Q: The target is a MoaD/ThiS family protein from Sphingobacterium.

Target sequence: MKIQTFGKITEIIDRNIEIPFPLTLSELRKILEENFLTLSTISYTIAIDGELANDVETLIEQPKTIALLPPFSGG

Starting minibinder sequence: SLLKKKGKISNEELEEVAKKAQKKLEKILKKEGISEETIKIALKRFKKILEKYVKTEEQKKYVDLMIKMFAQYVIALANQ

Predicted complex (target, then binder):
């Protein structure tokens, strides 16, 4: 699955990976950070099908899109 | 063309996107009671964020989400 990325996240996520759905948001974060270790050192927000994913226990079944957005707060 | 094949947006497209996004962000912040001076700073900073991050047609689809995220950030700072 292709993951939409921005800025330095694009340099970290440099290949497509297969993600086993369904999974929770916390499981998705774990898979991403296990495949792309540098990702664990930065802040990012996950969007599923164009919506922010805020509940770590919500089940993500078969998303059409996944995006990792950078924080806008760090200066 | 090579630009179209890679899905990159032109500088003209980015300027149009930024103008529309700044109007939406301004409307949100005014409704929340944010000061005119803070709004001016926020709009300028948000345009730079868009210039930094929005390079492709696919990324352009996330501008409305970025507006919401940045508006929440500005509102949170104002409530400190």
């Amino acid at each position: 699955m292709k993951i939409q990325t921005f800025g330095k996240i694009t340099e970290i996520i440099d290949r497509n990976i297969e993600i086993p759905f369904p999974l929770t948001l916390s499981e998705l974060r774990k898979i991403l950070e296990e495949n792309f270790l540098t990702l664990s050192t930065i802040s990012y927000t996950i969007a599923i099908d164009g919506e922010l994913a805020n509940d770590v226990e919500t089940l993500i079944e078969q998303p059409k899109t996944i995006a990792l957005l950078p924080p806008f707060s760090g200066g | 063309s090579l630009l179209k094949k890679k899905g990159k947006i032109s500088n003209e497209e980015l300027e149009e996107v930024a103008k529309k996004a700044q109007k939406k962000l301004e409307k949100i912040l005014k409704k929340e009671g944010i000061s005119e001076e803070t709004i001016k700073i926020a709009l300028k900073r948000f345009k730079k964020i868009l210039e930094k991050y929005v390079k492709t047609e696919e990324q352009k689809k996330y501008v409305d989400l970025m507006i919401k995220m940045f508006a929440q950030y500005v509102i949170a700072l104002a409530n400190q």

All structures and outcomes here are computed predictions, not measurements.

Do the binder substitutions Arg45Asn and Gln59Trp bring about stronger binding than that of the starting design, our reference?

A: No, predicted binding weakens sharply. In the reference, binder Arg45 on helix 3 only grazes the target's C-terminal tail, while Gln59 on helix 4 hydrogen-bonds to the backbone of target Thr5 and rests against Phe6. The variant has no reliable placement on the target. A bulky indole may not fit where the slender amide sits, but the two effects cannot be separated.

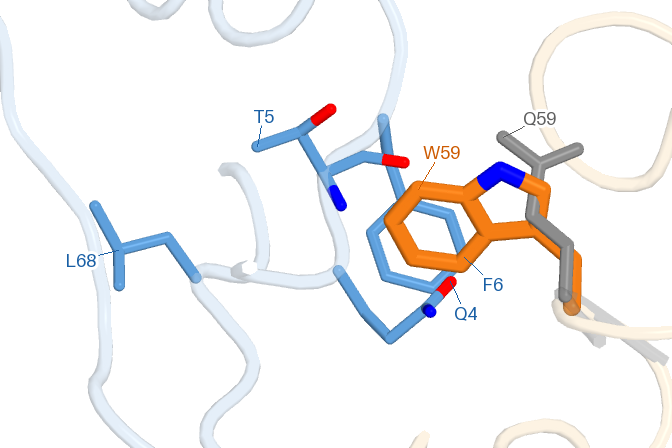
Gln59Trp overlaid on the reference pose, with the old side chain gray, the new one orange, and target Gln4, Thr5, Phe6 and Leu68 blue. The close-ups each come from a single predicted structure, whose polar contacts are dashed; the description keeps to bonds found in a majority of the models.

Q: Claim: the Met66Trp variant is a better binder than the reference. Agree or disagree?

A: Disagree; it is predicted to be about equal, so the reference stays. Binder Met66 on helix 4 lies against target Phe6, Leu69 and Phe72. Tryptophan keeps these partners and adds Pro70, so this hydrophobic patch seems to have room for a large ring, though with no clear benefit.

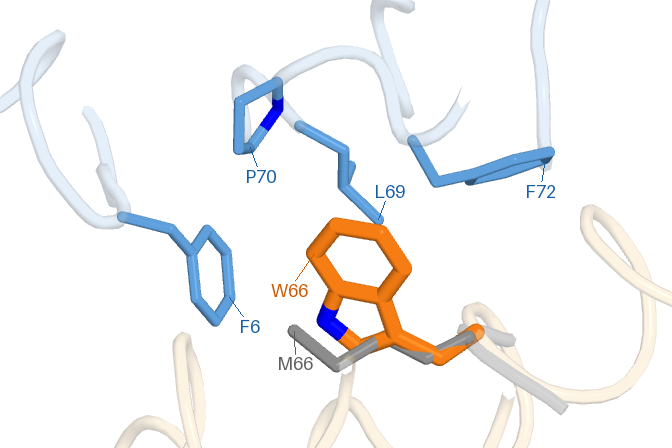
Met66Trp beside target Phe6, Leu69, Pro70 and Phe72.

Q: Would Arg45Phe with Tyr62His be a step backward for this binder?

A: Yes, modelled binding worsens greatly, and no dependable complex emerges. In the reference, binder Tyr62 on helix 4 covers target Gln4, Phe6 and Ala67. A smaller, more polar histidine may cover them poorly, although replacing the peripheral arginine could also contribute.

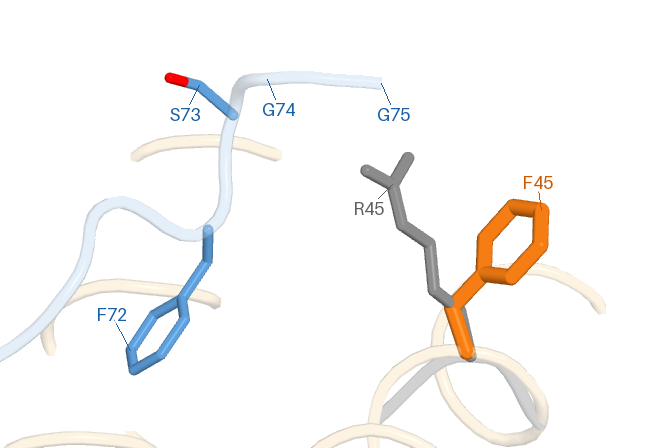
Arg45Phe overlaid on the reference pose, near target Phe72, Ser73, Gly74 and Gly75.

Q: Do Met66Leu and Phe70Leu strengthen or weaken the complex?

A: They weaken it severely in the prediction, leaving the binder's position uncertain. Both original helix 4 residues touch target Phe72, and the methionine also reaches target Phe6 and Leu69. Branched leucines probably lack the reach and flat surface that the original pair supplies.

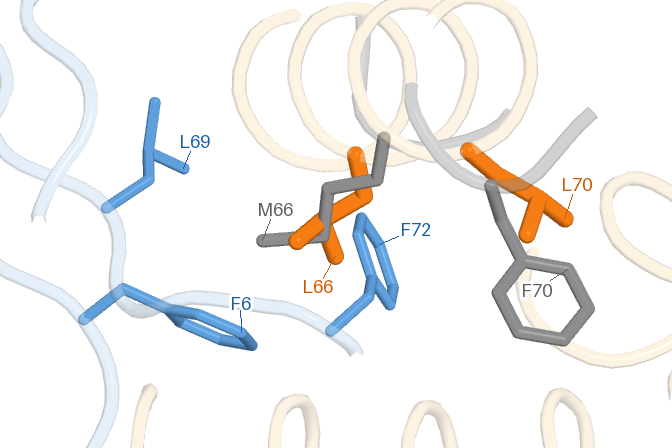
Met66Leu and Phe70Leu with target Phe6, Leu69 and Phe72.

Q: Does Tyr53Leu give stronger binding than the reference?

A: No, computed binding is far weaker, with no trustworthy bound arrangement. From helix 3, binder Tyr53 spans target loop residues Phe6, Gly7, Pro70 and Phe72. Leucine is hydrophobic too, but is probably too short to bridge the two loops as the ring does.

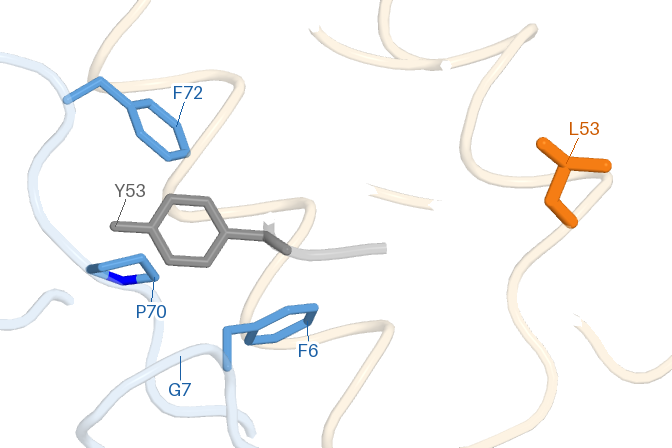
Tyr53Leu overlaid on the reference pose, with target Phe6, Gly7, Pro70 and Phe72.

Q: Claim: Met69Phe makes a better binder than the reference. Agree or disagree?

A: Disagree; it is expected to bind worse. Binder Met69 on helix 4 fits among target Thr45, Leu52, Leu69 and Phe72. Phenylalanine loses Thr45, the binder shifts, and binder Met66 comes away from target Leu69. The rigid benzene ring may be too bulky for this spot.

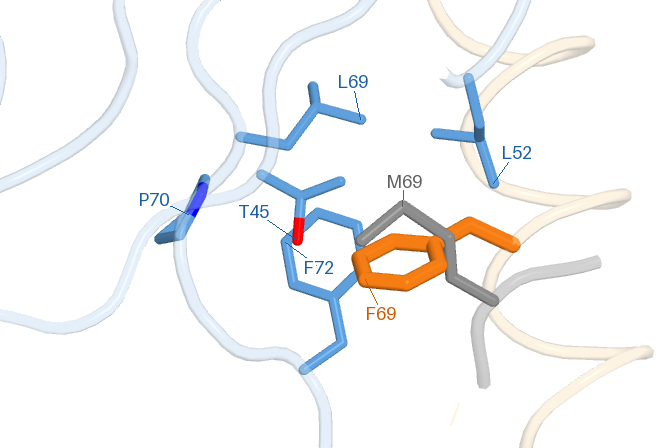
Met69Phe among target Thr45, Leu52, Leu69, Pro70 and Phe72.

Q: Would Ile49Leu with Gln59Glu be a step backward?

A: Yes, predicted binding worsens. At binder position 49 on helix 3, leucine touches target Phe72 just as isoleucine does. Glutamate at 59 stays against target Phe6 but loses the hydrogen bond to the Thr5 backbone. That loss is a plausible cause, though this pair alone cannot establish it.

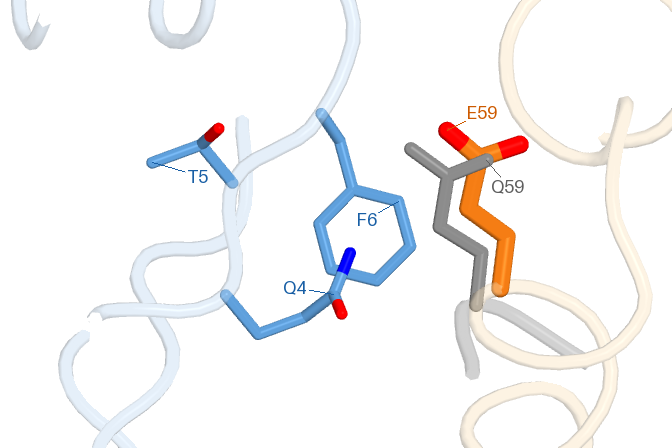
Gln59Glu, in the paired variant, near target Gln4, Thr5 and Phe6.

Q: Does Gln59Glu alone strengthen or weaken the complex?

A: It weakens the modelled complex. Again the contact with target Phe6 survives and the bond to Thr5 disappears. Glutamine's amide can donate a hydrogen bond to a backbone carbonyl, whereas charged glutamate cannot, which would explain both variants carrying this substitution.

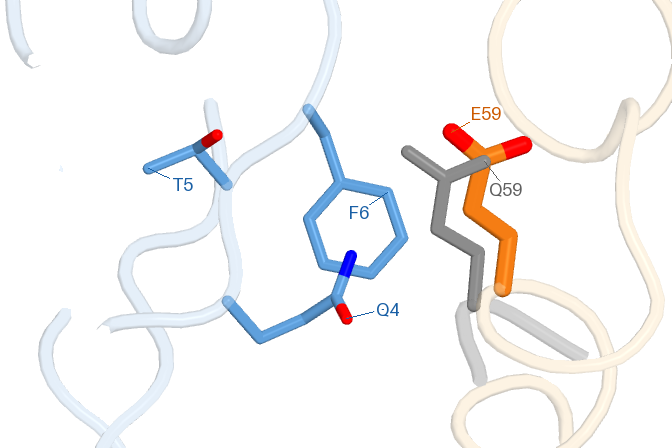
Gln59Glu alone, near target Gln4, Thr5 and Phe6.

Q: Does Phe70Leu bring about stronger binding than the reference?

A: No, binding is predicted to weaken. Leucine still meets target Phe72, but the binder moves: its Ala18 and Phe46 now reach that ring, its Ile49 lets go, and its Tyr53 leaves target Phe6 and Gly7. The larger phenylalanine seems to help hold the binder in register.

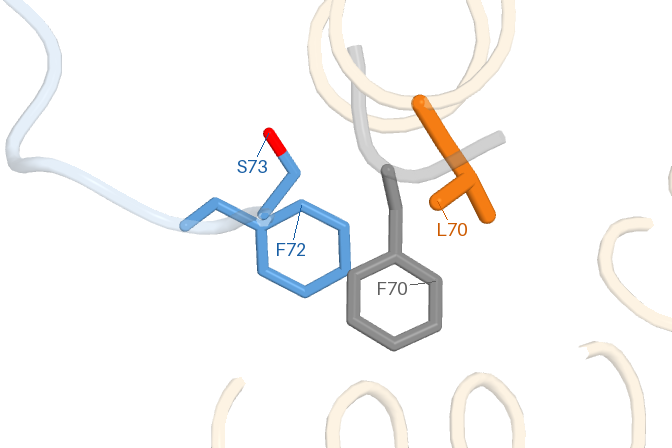
Phe70Leu next to target Phe72 and Ser73.

Q: Claim: the variant with Met66Trp and Met69His binds better than the reference. Agree or disagree?

A: Agree, it binds better in the prediction and becomes the reference. Binder Trp66 again adds target Pro70, while His69 keeps target Thr45, Leu52, Leu69 and Phe72. Nearby, binder Lys68 gains a salt bridge with target Glu51, and binder Leu65 reaches target Ala47. Since Met66Trp alone is neutral, the gain appears to need histidine, by itself or together with tryptophan. Its compact, polar ring may suit the surface around target Thr45 better than phenylalanine does.

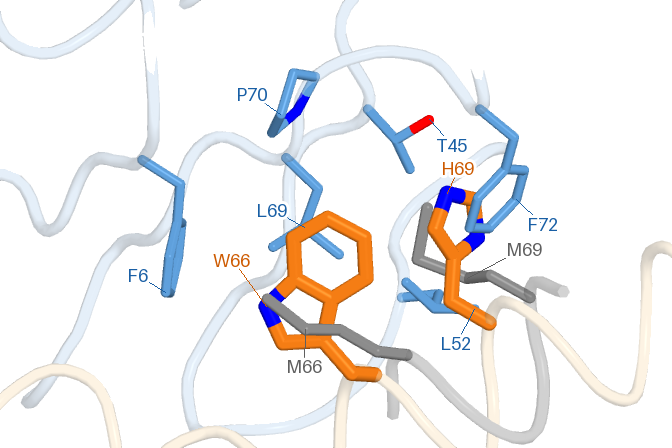
Met66Trp and Met69His with target Phe6, Thr45, Leu52, Leu69, Pro70 and Phe72.

Q: Would Tyr53Lys with Tyr62Val set this binder back?

A: Yes, computed binding worsens drastically, and the binder cannot be placed with confidence. Both tyrosines normally touch target Phe6 and its surroundings. A charged lysine and a short valine are probably poor replacements on this largely nonpolar surface, though their shares of the loss are unknown.

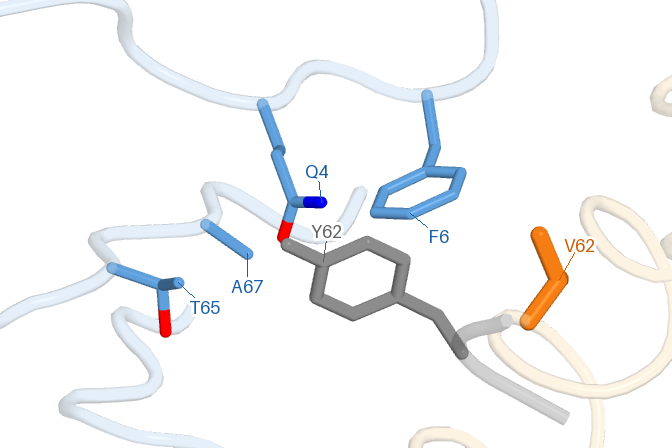
Tyr62Val with target Gln4, Phe6, Thr65 and Ala67.

Q: Do Tyr62Val and Trp66Phe strengthen or weaken the complex?

A: They greatly weaken the predicted complex. Phenylalanine at binder position 66 retains all of tryptophan's partners, but valine at 62 keeps only target Gln4 and Phe6, losing Ala67. Binder Leu65 also parts from target Leu52. Shrinking two neighboring side chains probably loosens the packing of helix 4.

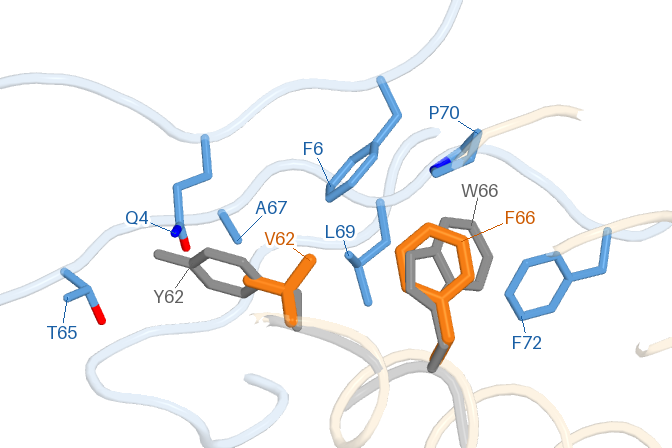
Tyr62Val and Trp66Phe with target Gln4, Phe6, Ala67, Leu69, Pro70 and Phe72.

Q: Do Leu65Val and Tyr73Leu produce stronger binding than the reference?

A: No, expected binding falls steeply, with no convincing docked structure. On helix 4 of the reference, Leu65 covers target Ala47, Leu52 and Leu69, and binder Tyr73 leans on target Phe72. Valine is shorter and less comfortable in a helix, and leucine removes an aromatic pairing; either could matter.

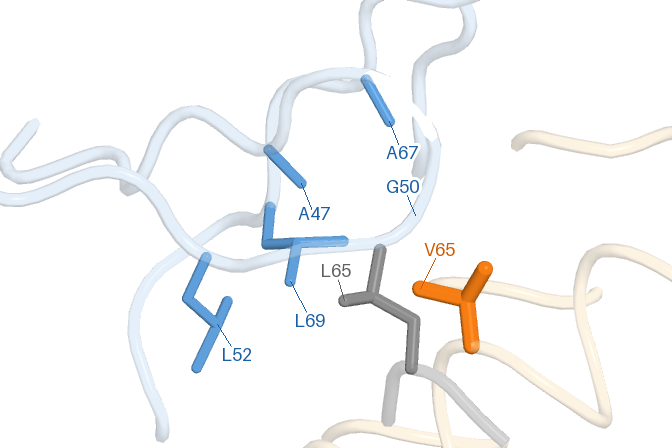
Leu65Val overlaid on the reference pose, with target Ala47, Gly50, Leu52, Ala67 and Leu69.

Q: Claim: the Lys52Glu variant is a better binder than the reference. Agree or disagree?

A: Agree, it is predicted to bind better and is the new reference. Binder Lys52 on helix 3 hydrogen-bonds to target Ser73, whereas glutamate makes no lasting target contact. Next door, however, binder Tyr53 gains a hydrogen bond to the backbone of target Pro71. Releasing the target's tail may let it settle against the tyrosine, but the same bond appears with the neutral Met66Trp, so it may not be the whole explanation.

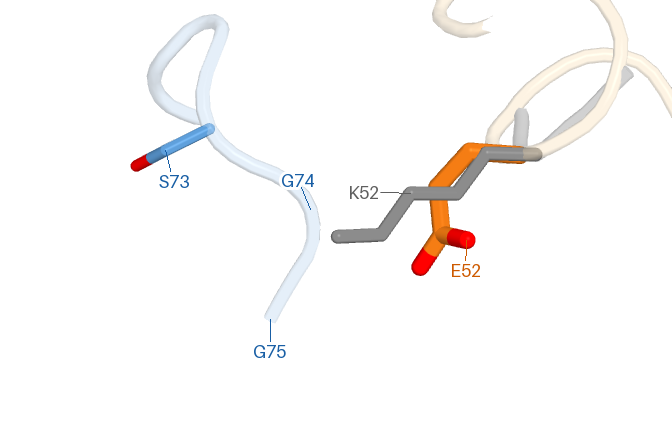
Lys52Glu near target Ser73, Gly74 and Gly75.

Q: Would Tyr53Ile with Phe70Met be a step backward?

A: Yes, modelled binding worsens. Methionine still touches target Phe72, but isoleucine retains only target Phe6, giving up Gly7, Pro70 and the bond to Pro71. Binder Gln59 also loses its bond to target Thr5. A new hydrogen bond from binder His69 to the target's Pro70 backbone apparently fails to compensate.

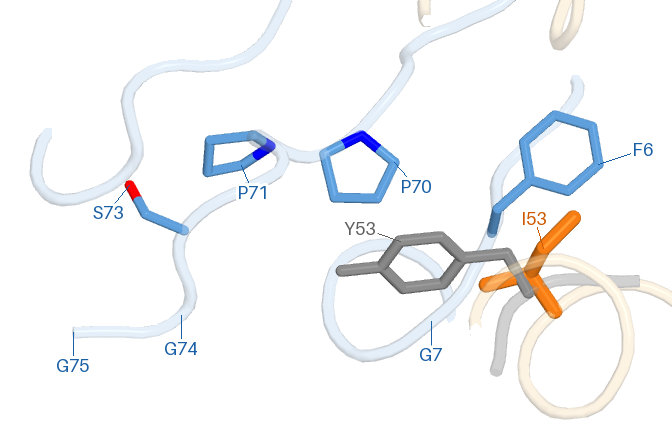
Tyr53Ile with target Phe6, Gly7, Pro70, Pro71 and Ser73 through Gly75.

Q: Does Tyr62Leu strengthen or weaken the complex?

A: It weakens the computed complex by a wide margin. Like valine, leucine keeps target Gln4 and Phe6 but misses Ala67. With no other substitution present, this suggests that binder position 62 needs a long, flat side chain to span both target strands.

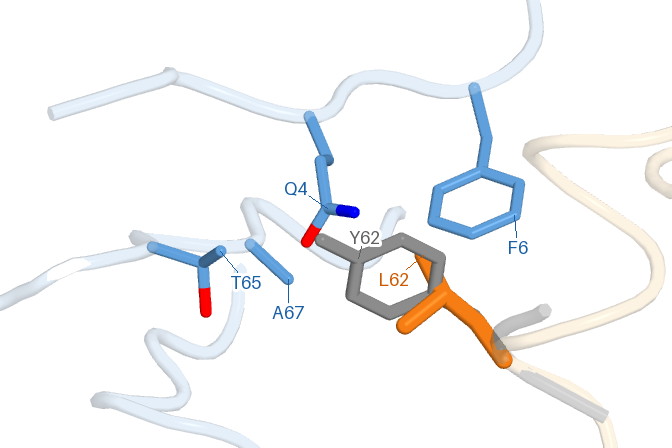
Tyr62Leu facing target Gln4, Phe6, Thr65 and Ala67.

Q: Does Leu65Met bring about stronger binding than the reference?

A: No, predicted binding is much weaker. Methionine keeps leucine's contacts with target Ala47, Leu52 and Leu69 and even adds Gly50, so the contacts do not explain the loss.

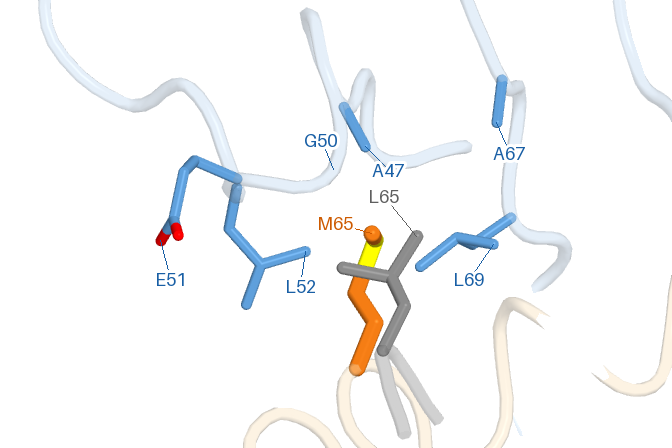
Leu65Met with target Ala47, Gly50, Glu51, Leu52, Ala67 and Leu69.

Q: Claim: Leu43Gln with Tyr73His makes a better binder than the reference. Agree or disagree?

A: Agree, modelled binding improves, and both substitutions join the reference. Binder position 43 on helix 3 has no persistent target contact before or after, and histidine at 73 meets target Phe72 as tyrosine does. The new feature is a salt bridge elsewhere, between binder Glu58 and target Lys2. The benefit may be indirect, and it cannot be assigned to either substitution.

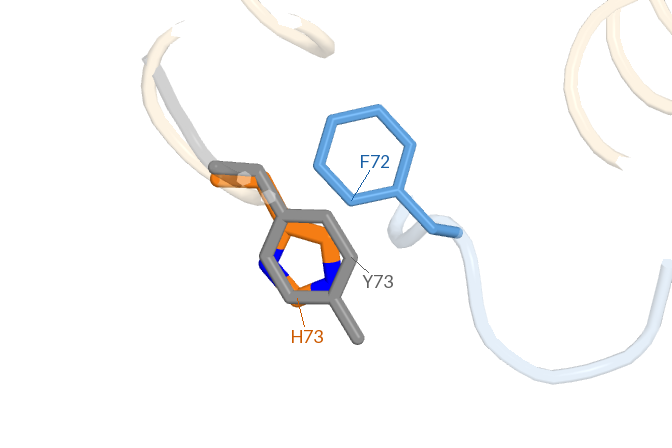
Tyr73His beside target Phe72.

Q: Would Tyr53Phe with His73Trp be a step backward?

A: Yes, a large one in predicted binding. Phenylalanine retains target Phe6, Gly7 and Pro70, but lacks the hydroxyl that bonds to the Pro71 backbone. Tryptophan still touches target Phe72. The missing bond is a likely factor, though the added bulk at binder position 73 could also hurt.

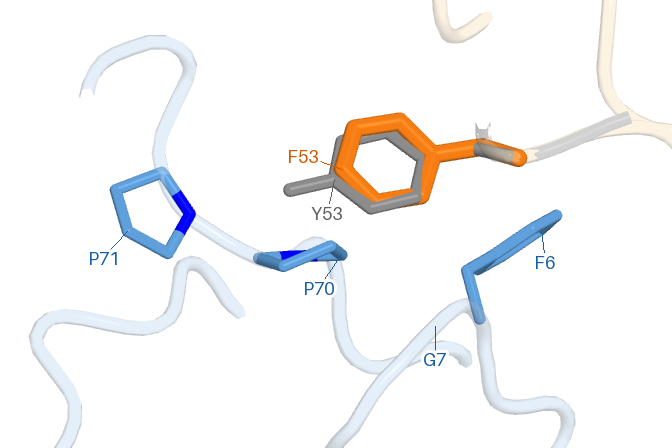
Tyr53Phe with target Phe6, Gly7, Pro70 and Pro71.

Q: Which design is best overall?

A: The one carrying Leu43Gln, Lys52Glu, Met66Trp, Met69His and Tyr73His, which is predicted to bind far better than the starting design.

Final sequence: SLLKKKGKISNEELEEVAKKAQKKLEKILKKEGISEETIKIAQKRFKKILEEYVKTEEQKKYVDLWIKHFAQHVIALANQ

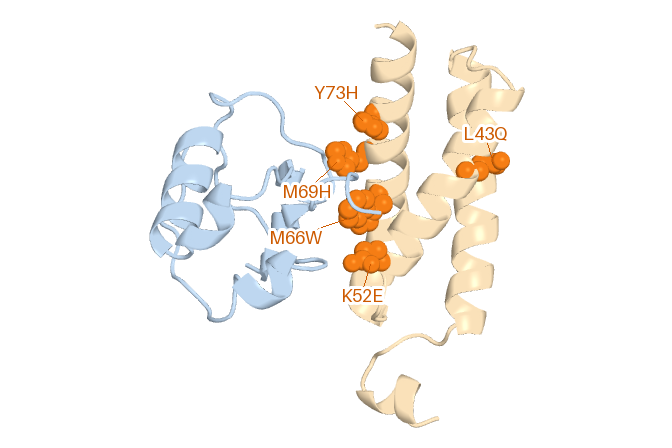
The final complex, with the target pale blue, the binder pale orange and the side chains that differ from the start as orange spheres.

Q: What does this target want from a binder?

A: The predictions favor close-fitting, largely aromatic coverage of target Phe6, Leu69, Pro70 and Phe72 by binder helices 3 and 4. They favor tyrosine at binder position 53, for its ring and probably its hydroxyl, and tyrosine at 62, which reaches target Ala67. The binder's core is completed by Leu65, Phe70 and Trp66 paired with His69, while Ile49 and His73 also rest on target Phe72.

Around that core, the favored design has polar links: binder Gln59 bonds to the target's Thr5 backbone, and binder Glu58 and Lys68 pair with target Lys2 and Glu51, although neither salt bridge is tested directly. Glutamate is preferred to lysine at binder position 52, despite making no lasting contact.

The predictions argue against leucine at binder positions 53, 62 or 70, glutamate at 59, methionine at 65 and phenylalanine at 69. Hydrophobicity alone does not appear sufficient here, since even conservative swaps that keep a residue's target partners can reduce predicted binding.